Q: The target is a DUF4160 domain-containing protein from Pseudomonadota.

Target sequence: MPTLATFSTFVIRMYFEDHNPPHVHVVGPEFAAKVVIADGRVIRGALPARAEREAADWIAANRALLMAKWAEFQ

Starting antibody Fv: VH: QVQLKESGPGLVAPSQSLSITCTVSGFSATSIIASWIRQPPGKGLEWLGVISKVGTAYYNSAFLSRLSISKDNSKSQVFLKMNSLQTDDTAIYYCVRRLGSSSVVWGAGTTVTVSS VL: DVLMTQTPLSLPVSLGDQASISCRSSQSLGDLLEPGYLEWYLQKPGQSPQLLIYKASNRASGVPDRFSGSGSGTDFTLKINRVEAEDLGLYYCFQNFDYTHTFGGGTKLEIK

Predicted starting complex, target first:
Amino acid sequence: MPTLATFSTFVIRMYFEDHNPPHVHVVGPEFAAKVVIADGRVIRGALPARAEREAADWIAANRALLMAKWAEFQ
Amino acid sequence: QVQLKESGPGLVAPSQSLSITCTVSGFSATSIIASWIRQPPGKGLEWLGVISKVGTAYYNSAFLSRLSISKDNSKSQVFLKMNSLQTDDTAIYYCVRRLGSSSVVWGAGTTVTVSS
Amino acid sequence: DVLMTQTPLSLPVSLGDQASISCRSSQSLGDLLEPGYLEWYLQKPGQSPQLLIYKASNRASGVPDRFSGSGSGTDFTLKINRVEAEDLGLYYCFQNFDYTHTFGGGTKLEIK
């Protein structure tokens, strides 16, 4: 699973040929979540509050690039 | 009833280039996707690369310097080009297409022999 | 690149036996939500490979329930509950986790 960003306590990854809606995986040592690119909503799993805030901010700042990467992985 | 058919040269001399065409039929799509996999005689499967829906190609790192994958959506064709062939490039070459998460279609393969 | 180590290289069986094939990766192929981006393929004599298992444990369309996949992280297993003659051939694990996808070295399932 390609790593798209690295943070102090988690990474953001995207899986090849994954199911809609377009999403990333936010993965830490003891947590993981699927987060929707369009709005930062957690659709599976759970995140600590700090990780959720940092991931949501980064996703919002990079939404166009993430959607382009999603298309490349389809 | 998606089908993939590889068409290649059969015999190639060492140091020459290989070109193989994969023709996809039975599938109505505006954008064609395929992977390339080969199998040397008596050996295992080796993934070569893939071209995505939007035309981005990803390659096996061992082949990166001499492998190119491209496509022509209007002809439903995907192309493999490999330069600087050696005798250990002798193999059956397959094109392969995933249909959703639970189904994969393989071509019958085309045999390429690299020999002087 | 992710190295895929597959054992055994050859697995002689009698029809009706249970067979077990192991695949180990050089790095984790999953996370807490997904056990592994790992597939199993069977290549019967004279045929192209066919998909058996995707995402470590899900049977592909038309695959009999005597085939099961398990494992997570770096260790994965394919089991065949009761081997039939049509199950003989070469088995490969395959990872589609990384940009460069890789196959295991293969396991030949054959009659004793």

A: Every structure and binding outcome here is a prediction, with no measurement behind it.

Q: With each chain numbered sequentially and target residues unprefixed, what comes of L to V at position L:32, E to Q at L:34 and F to S at L:97?

A: Predicted binding is weaker. In CDR-L1, L:V32 shifts from E30 and F31 to F31 and A32, while neutral L:Q34 gives up salt bridges to K34 and R44. In CDR-L3, L:S97 hydrogen-bonds to the M1 backbone instead of packing against that residue. Losing the charge pairs plausibly hurts, but no mutation is isolated.

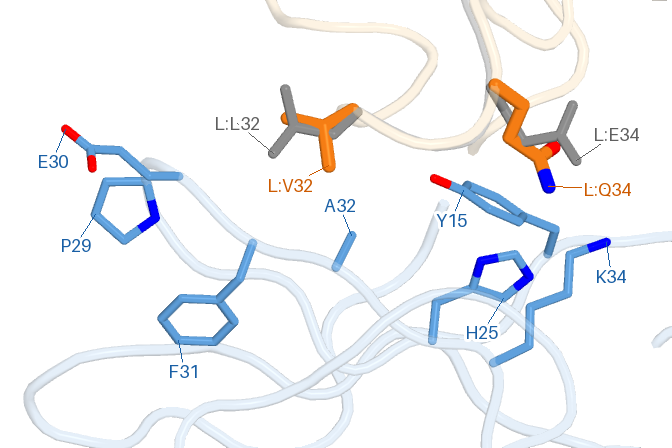
L to V at L:32 and E to Q at L:34 near F31, A32 and K34, with old side chains gray, new ones orange and target residues blue. Only one of the repeated predictions is pictured each time, with dashes for its possible hydrogen bonds; the text counts only contacts that most of the models share.

Q: What about L to W at position L:33?

A: Predicted affinity falls sharply. This CDR-L1 leucine rests against A32, A33 and R44. Tryptophan may be too bulky there, but the variant has no reliable pose to show it.

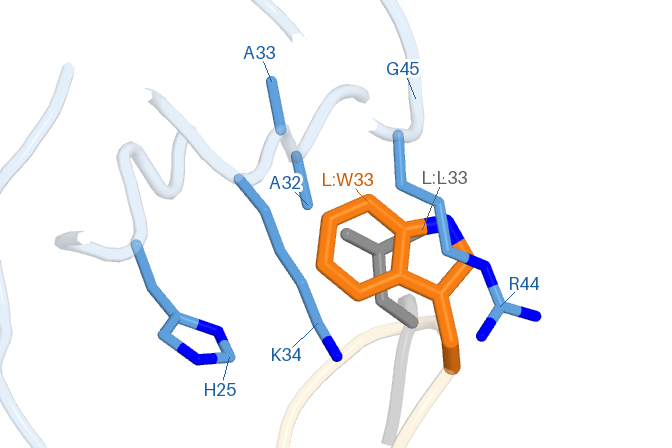
L to W at L:33, with A32, A33 and R44.

Q: And Y to W at position L:37?

A: The calculation favors it, making this variant the incumbent. Both rings lie against Y15 from CDR-L1, so the contacts alone do not explain the gain. A broader ring without a hydroxyl may suit that aromatic neighbor.

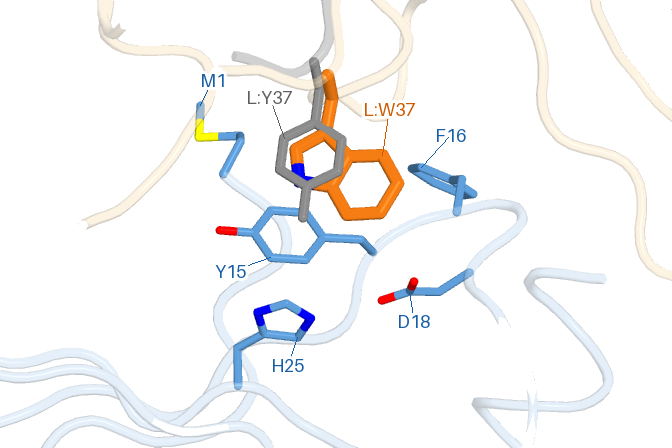
Y to W at L:37, with Y15 and D18.

Q: How does W to F at position L:37 compare?

A: Predicted binding is about the same, so tryptophan stays. Phenylalanine also meets Y15, and L:E34 now touches H25. Since the smaller ring does as well, shedding tyrosine's hydroxyl may matter more than size.

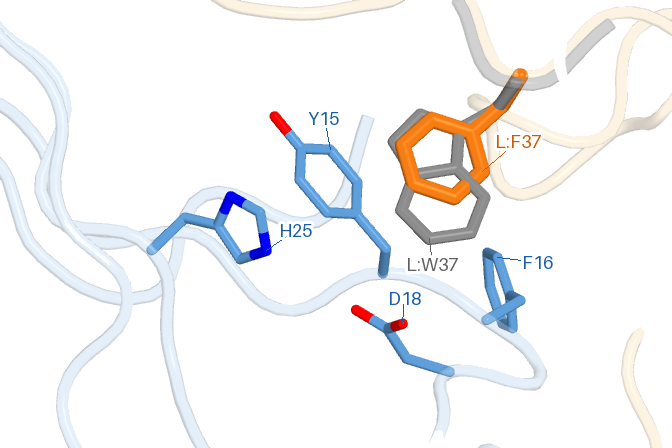
W to F at L:37, with Y15 and H25.

Q: What does Y to W at position H:58 do?

A: The modelled interaction hardly changes, and tyrosine remains. In CDR-H2, it packs against F16, E72 and F73 and hydrogen-bonds to E72. Tryptophan keeps the aromatic partners and bonds to the E72 backbone, apparently an even trade.

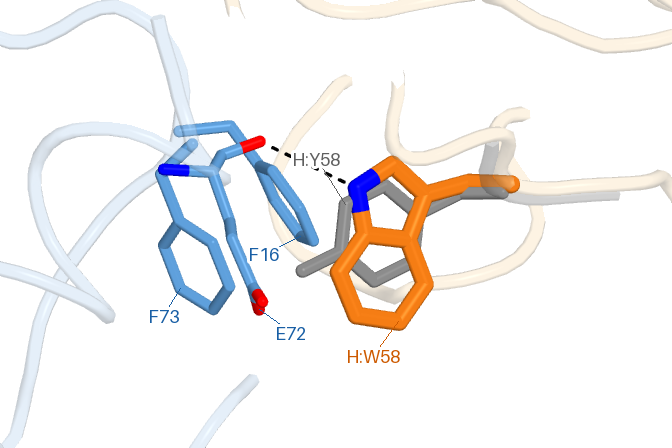
Y to W at H:58, with F16, E72 and F73.

Q: And Y to R at position H:58?

A: Predicted affinity rises, and arginine joins L:W37 in the incumbent. It retains only the F16 contact; meanwhile L:F97 gains a backbone hydrogen bond to M1 and L:Y99 leaves F73. Positive charge may suit the acidic E17 and E72 nearby, but no salt bridge appears to support that inference.

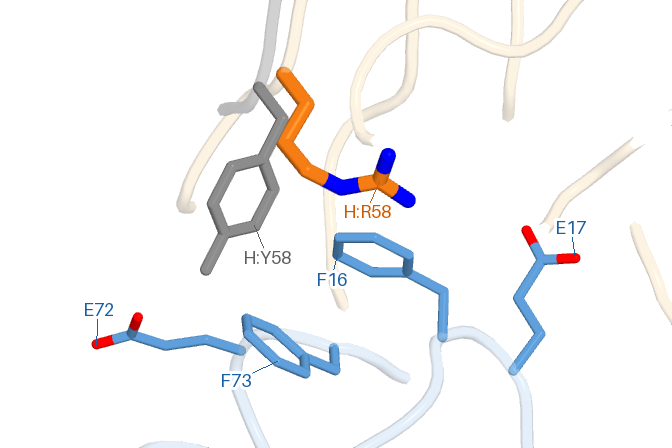
Y to R at H:58, with F16, E17, E72 and F73.

Q: What does L to W at position L:33 do in this background?

A: It is predicted to diminish binding. Tryptophan still reaches A32, R44 and G45, but loses A33 and exchanges a backbone-mediated hydrogen bond with R44 for one to A32. Its neighbors L:D31 and L:L32 slip off V27 and E30, suggesting that the large ring displaces the loop.

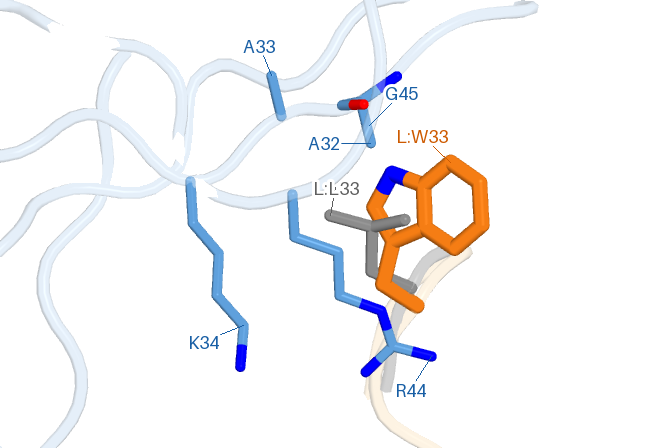
L to W at L:33, with A32, A33, R44 and G45.

Q: How about I to V at position H:33, R to Y at H:58 and W to Y at L:37?

A: The calculation disfavors the set. In CDR-H1, H:V33 loses isoleucine's faint contact with Q74. H:Y58 recovers E72 and F73, and L:Y37 hydrogen-bonds to D18 instead of packing on it. Despite these contacts, undoing both earlier gains is the likely cost, though valine's share is unknown.

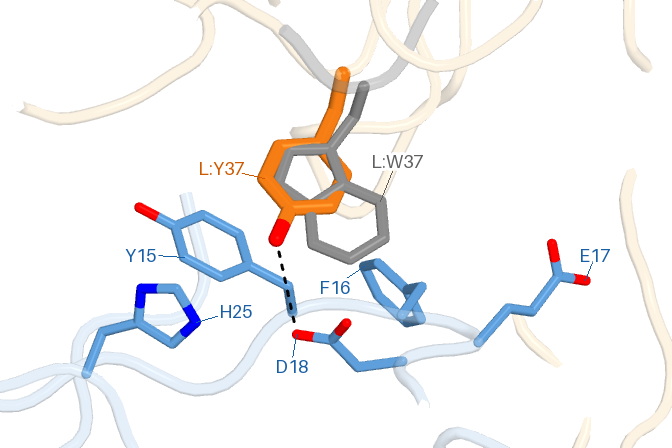
W to Y at L:37, with Y15 and D18.

Q: What happens with D to W at position L:98?

A: The modelled interaction gets much weaker. The CDR-L3 aspartate only grazes M1 and F16. Tryptophan packs against M1, but L:Y99 loses P2, L:H101 loses F16 and H:T56 loses E72. Its bulk seems to disturb the wider fit.

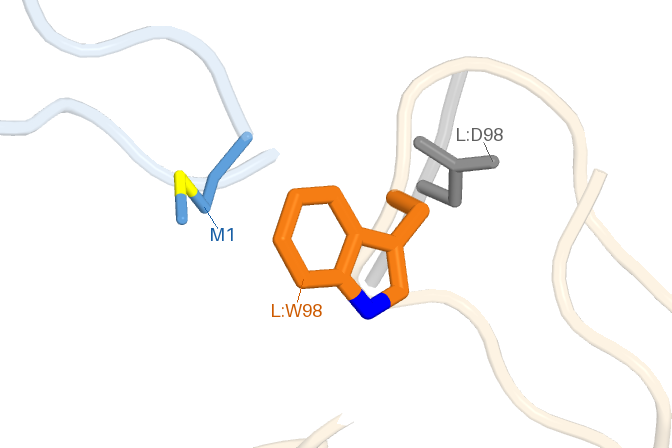
D to W at L:98, with M1.

Q: And L to V at position H:99?

A: Predicted affinity holds level, so leucine stays. Neither side chain at this CDR-H3 position makes lasting contact with the target, which probably explains the indifference.

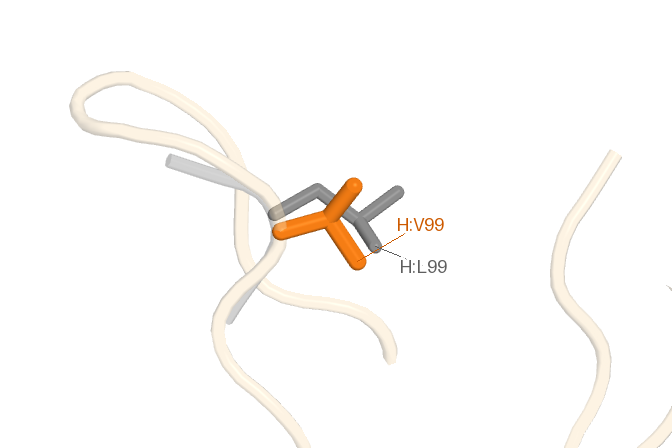
L to V at H:99, with no target residue close enough to draw.

Q: What of Y to E at position L:99?

A: Predicted binding is essentially unchanged, and the incumbent stands. Tyrosine in CDR-L3 touches P2 and F16, whereas glutamate keeps only F16. The ring appears dispensable.

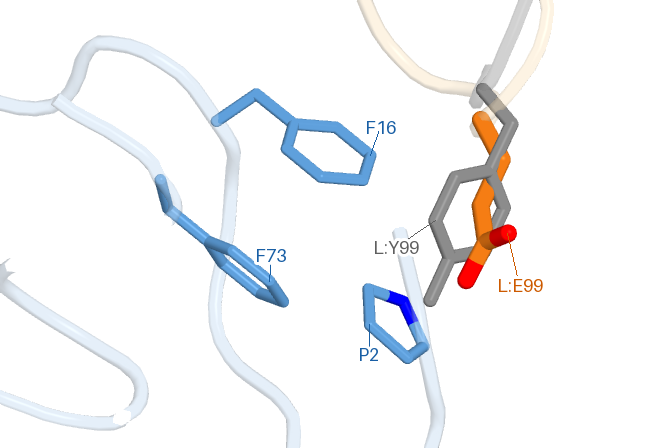
Y to E at L:99, with P2 and F16.

Q: What follows from S to R at position H:52, E to I at L:34 and D to L at L:98?

A: The calculation strongly disfavors them. In CDR-H2, H:R52 trades serine's E72 contact for F16, E17, F73 and Q74, including a salt bridge to E17. However, H:R58 and L:H101 lose F16, perhaps through crowding. L:I34 touches H25 but cannot pair with K34 or R44, and L:L98 remains peripheral. The blame cannot be divided among them.

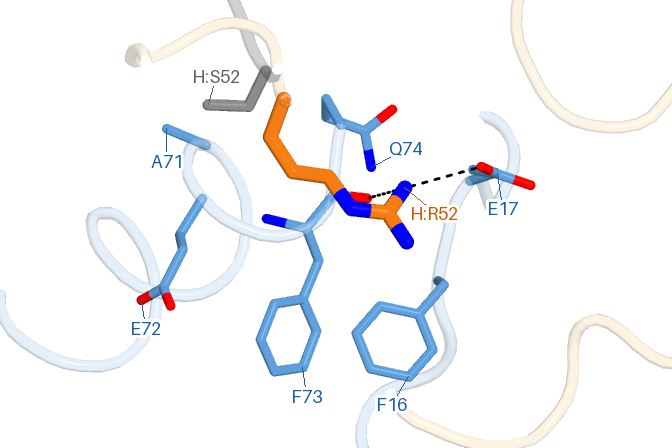
S to R at H:52, with F16, E17, F73 and Q74.

Q: And L to P at position L:32, N to R at L:96 and Y to E at L:99?

A: Predicted binding is stronger, and all three enter the incumbent. L:P32 keeps F31 and A32, releases E30 and may stiffen CDR-L1, where L:G30 gains a backbone hydrogen bond to R13. In CDR-L3, L:R96 bonds to the F16 backbone, where asparagine bonded to E17. L:E99 keeps F16 but not P2. That mutation was neutral alone, so the gain probably involves the others.

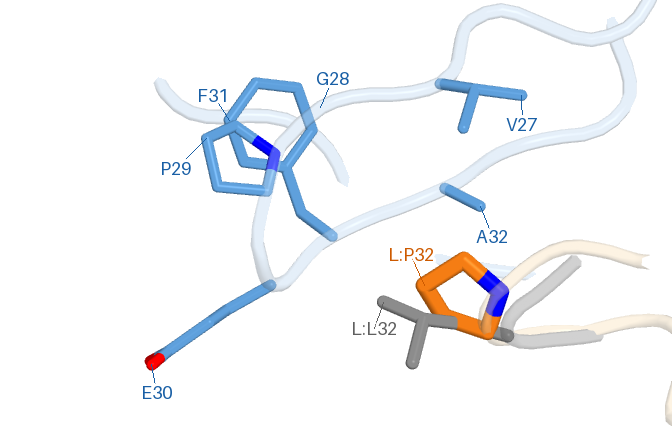
L to P at L:32, with E30, F31 and A32.

Q: What about T to S at position H:56, D to G at L:31 and L to A at L:33?

A: Predicted affinity drops steeply. H:S56 in CDR-H2 keeps little of threonine's contact with E72. L:G31 forfeits aspartate's hydrogen bonds to Y15 and H25, and L:A33 moves from A32, A33, R44 and G45 to E30 and F31. L:E34 also loses its K34 salt bridge. Together, the smaller side chains seem to unseat CDR-L1.

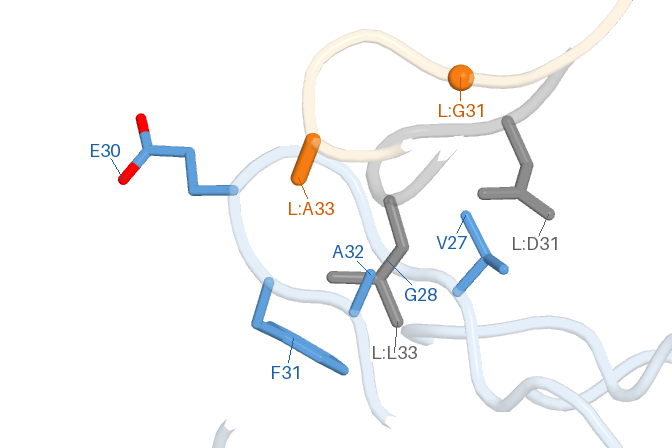
L to A at L:33 and D to G at L:31 near V27, E30, F31 and A32, with the old binder laid onto the new pose.

Q: How do I to N at position H:33, R to W at H:98 and E to D at L:99 fare?

A: The modelled interaction gets weaker. H:N33 moves against Q74, while the shorter L:D99 only brushes F16. In CDR-H3, H:W98 replaces arginine's salt bridge to E17 with packing, a poor chemical match for a carboxylate. L:R96 takes over that bridge, so the lost charge may not be the whole explanation.

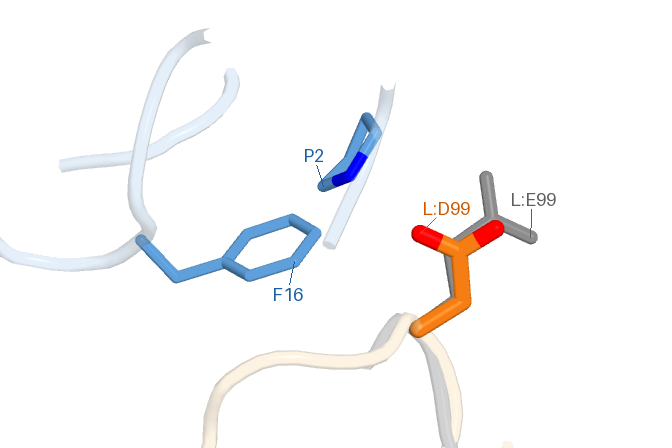
E to D at L:99, with P2 and F16.

Q: And R to S at position H:98, D to A at L:31 and L to M at L:33?

A: These are predicted to diminish binding greatly. H:S98 touches E17 without a salt bridge, L:A31 cannot hydrogen-bond to Y15 or H25, and L:M33 slides to E30 and F31. The loop shifts much as it did with L:G31 and L:A33, hinting that aspartate and leucine jointly hold it in place.

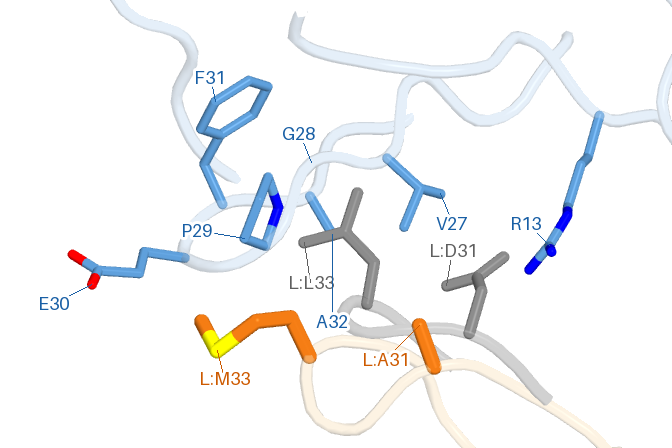
L to M at L:33 and D to A at L:31 near V27, E30, F31 and A32, with the old binder laid onto the new pose.

Q: Which design is best overall?

A: The incumbent carrying H:R58, L:P32, L:W37, L:R96 and L:E99. Its predicted binding is far stronger than the starting design's, and its interface is modelled with confidence.

Final sequence: VH: QVQLKESGPGLVAPSQSLSITCTVSGFSATSIIASWIRQPPGKGLEWLGVISKVGTARYNSAFLSRLSISKDNSKSQVFLKMNSLQTDDTAIYYCVRRLGSSSVVWGAGTTVTVSS VL: DVLMTQTPLSLPVSLGDQASISCRSSQSLGDPLEPGWLEWYLQKPGQSPQLLIYKASNRASGVPDRFSGSGSGTDFTLKINRVEAEDLGLYYCFQRFDETHTFGGGTKLEIK

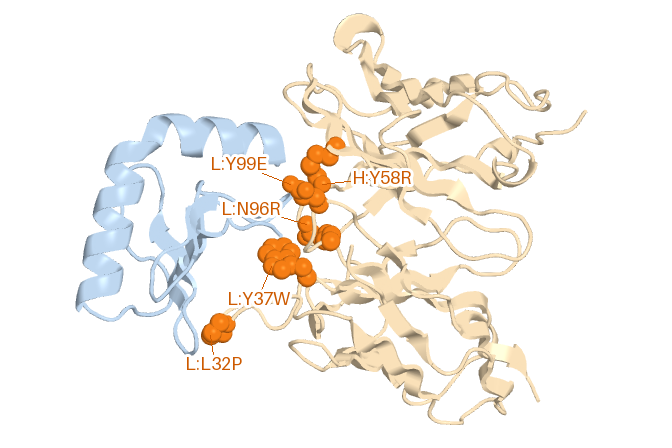
The final complex, with the target pale blue, the binder pale orange and side chains that differ from the start as orange spheres.

Q: What does this target want from a binder?

A: The predictions favor a well-seated CDR-L1: aspartate at L:31 for Y15 and H25, leucine at L:33 against A32, A33, R44 and G45, an acid at L:34 for K34, and tryptophan or phenylalanine at L:37 against Y15. They also favor arginine at H:58 beside F16 and at H:98 opposite E17, and L:P32 with L:R96 and L:E99 as a set. Support for L:31, L:34 and H:98 comes only from combined mutations.

H:99 tolerates valine, and L:99 needs no ring. The calculation argues against tryptophan at L:33 or L:98, and against combinations that strip away the charged anchors, even when new contacts appear.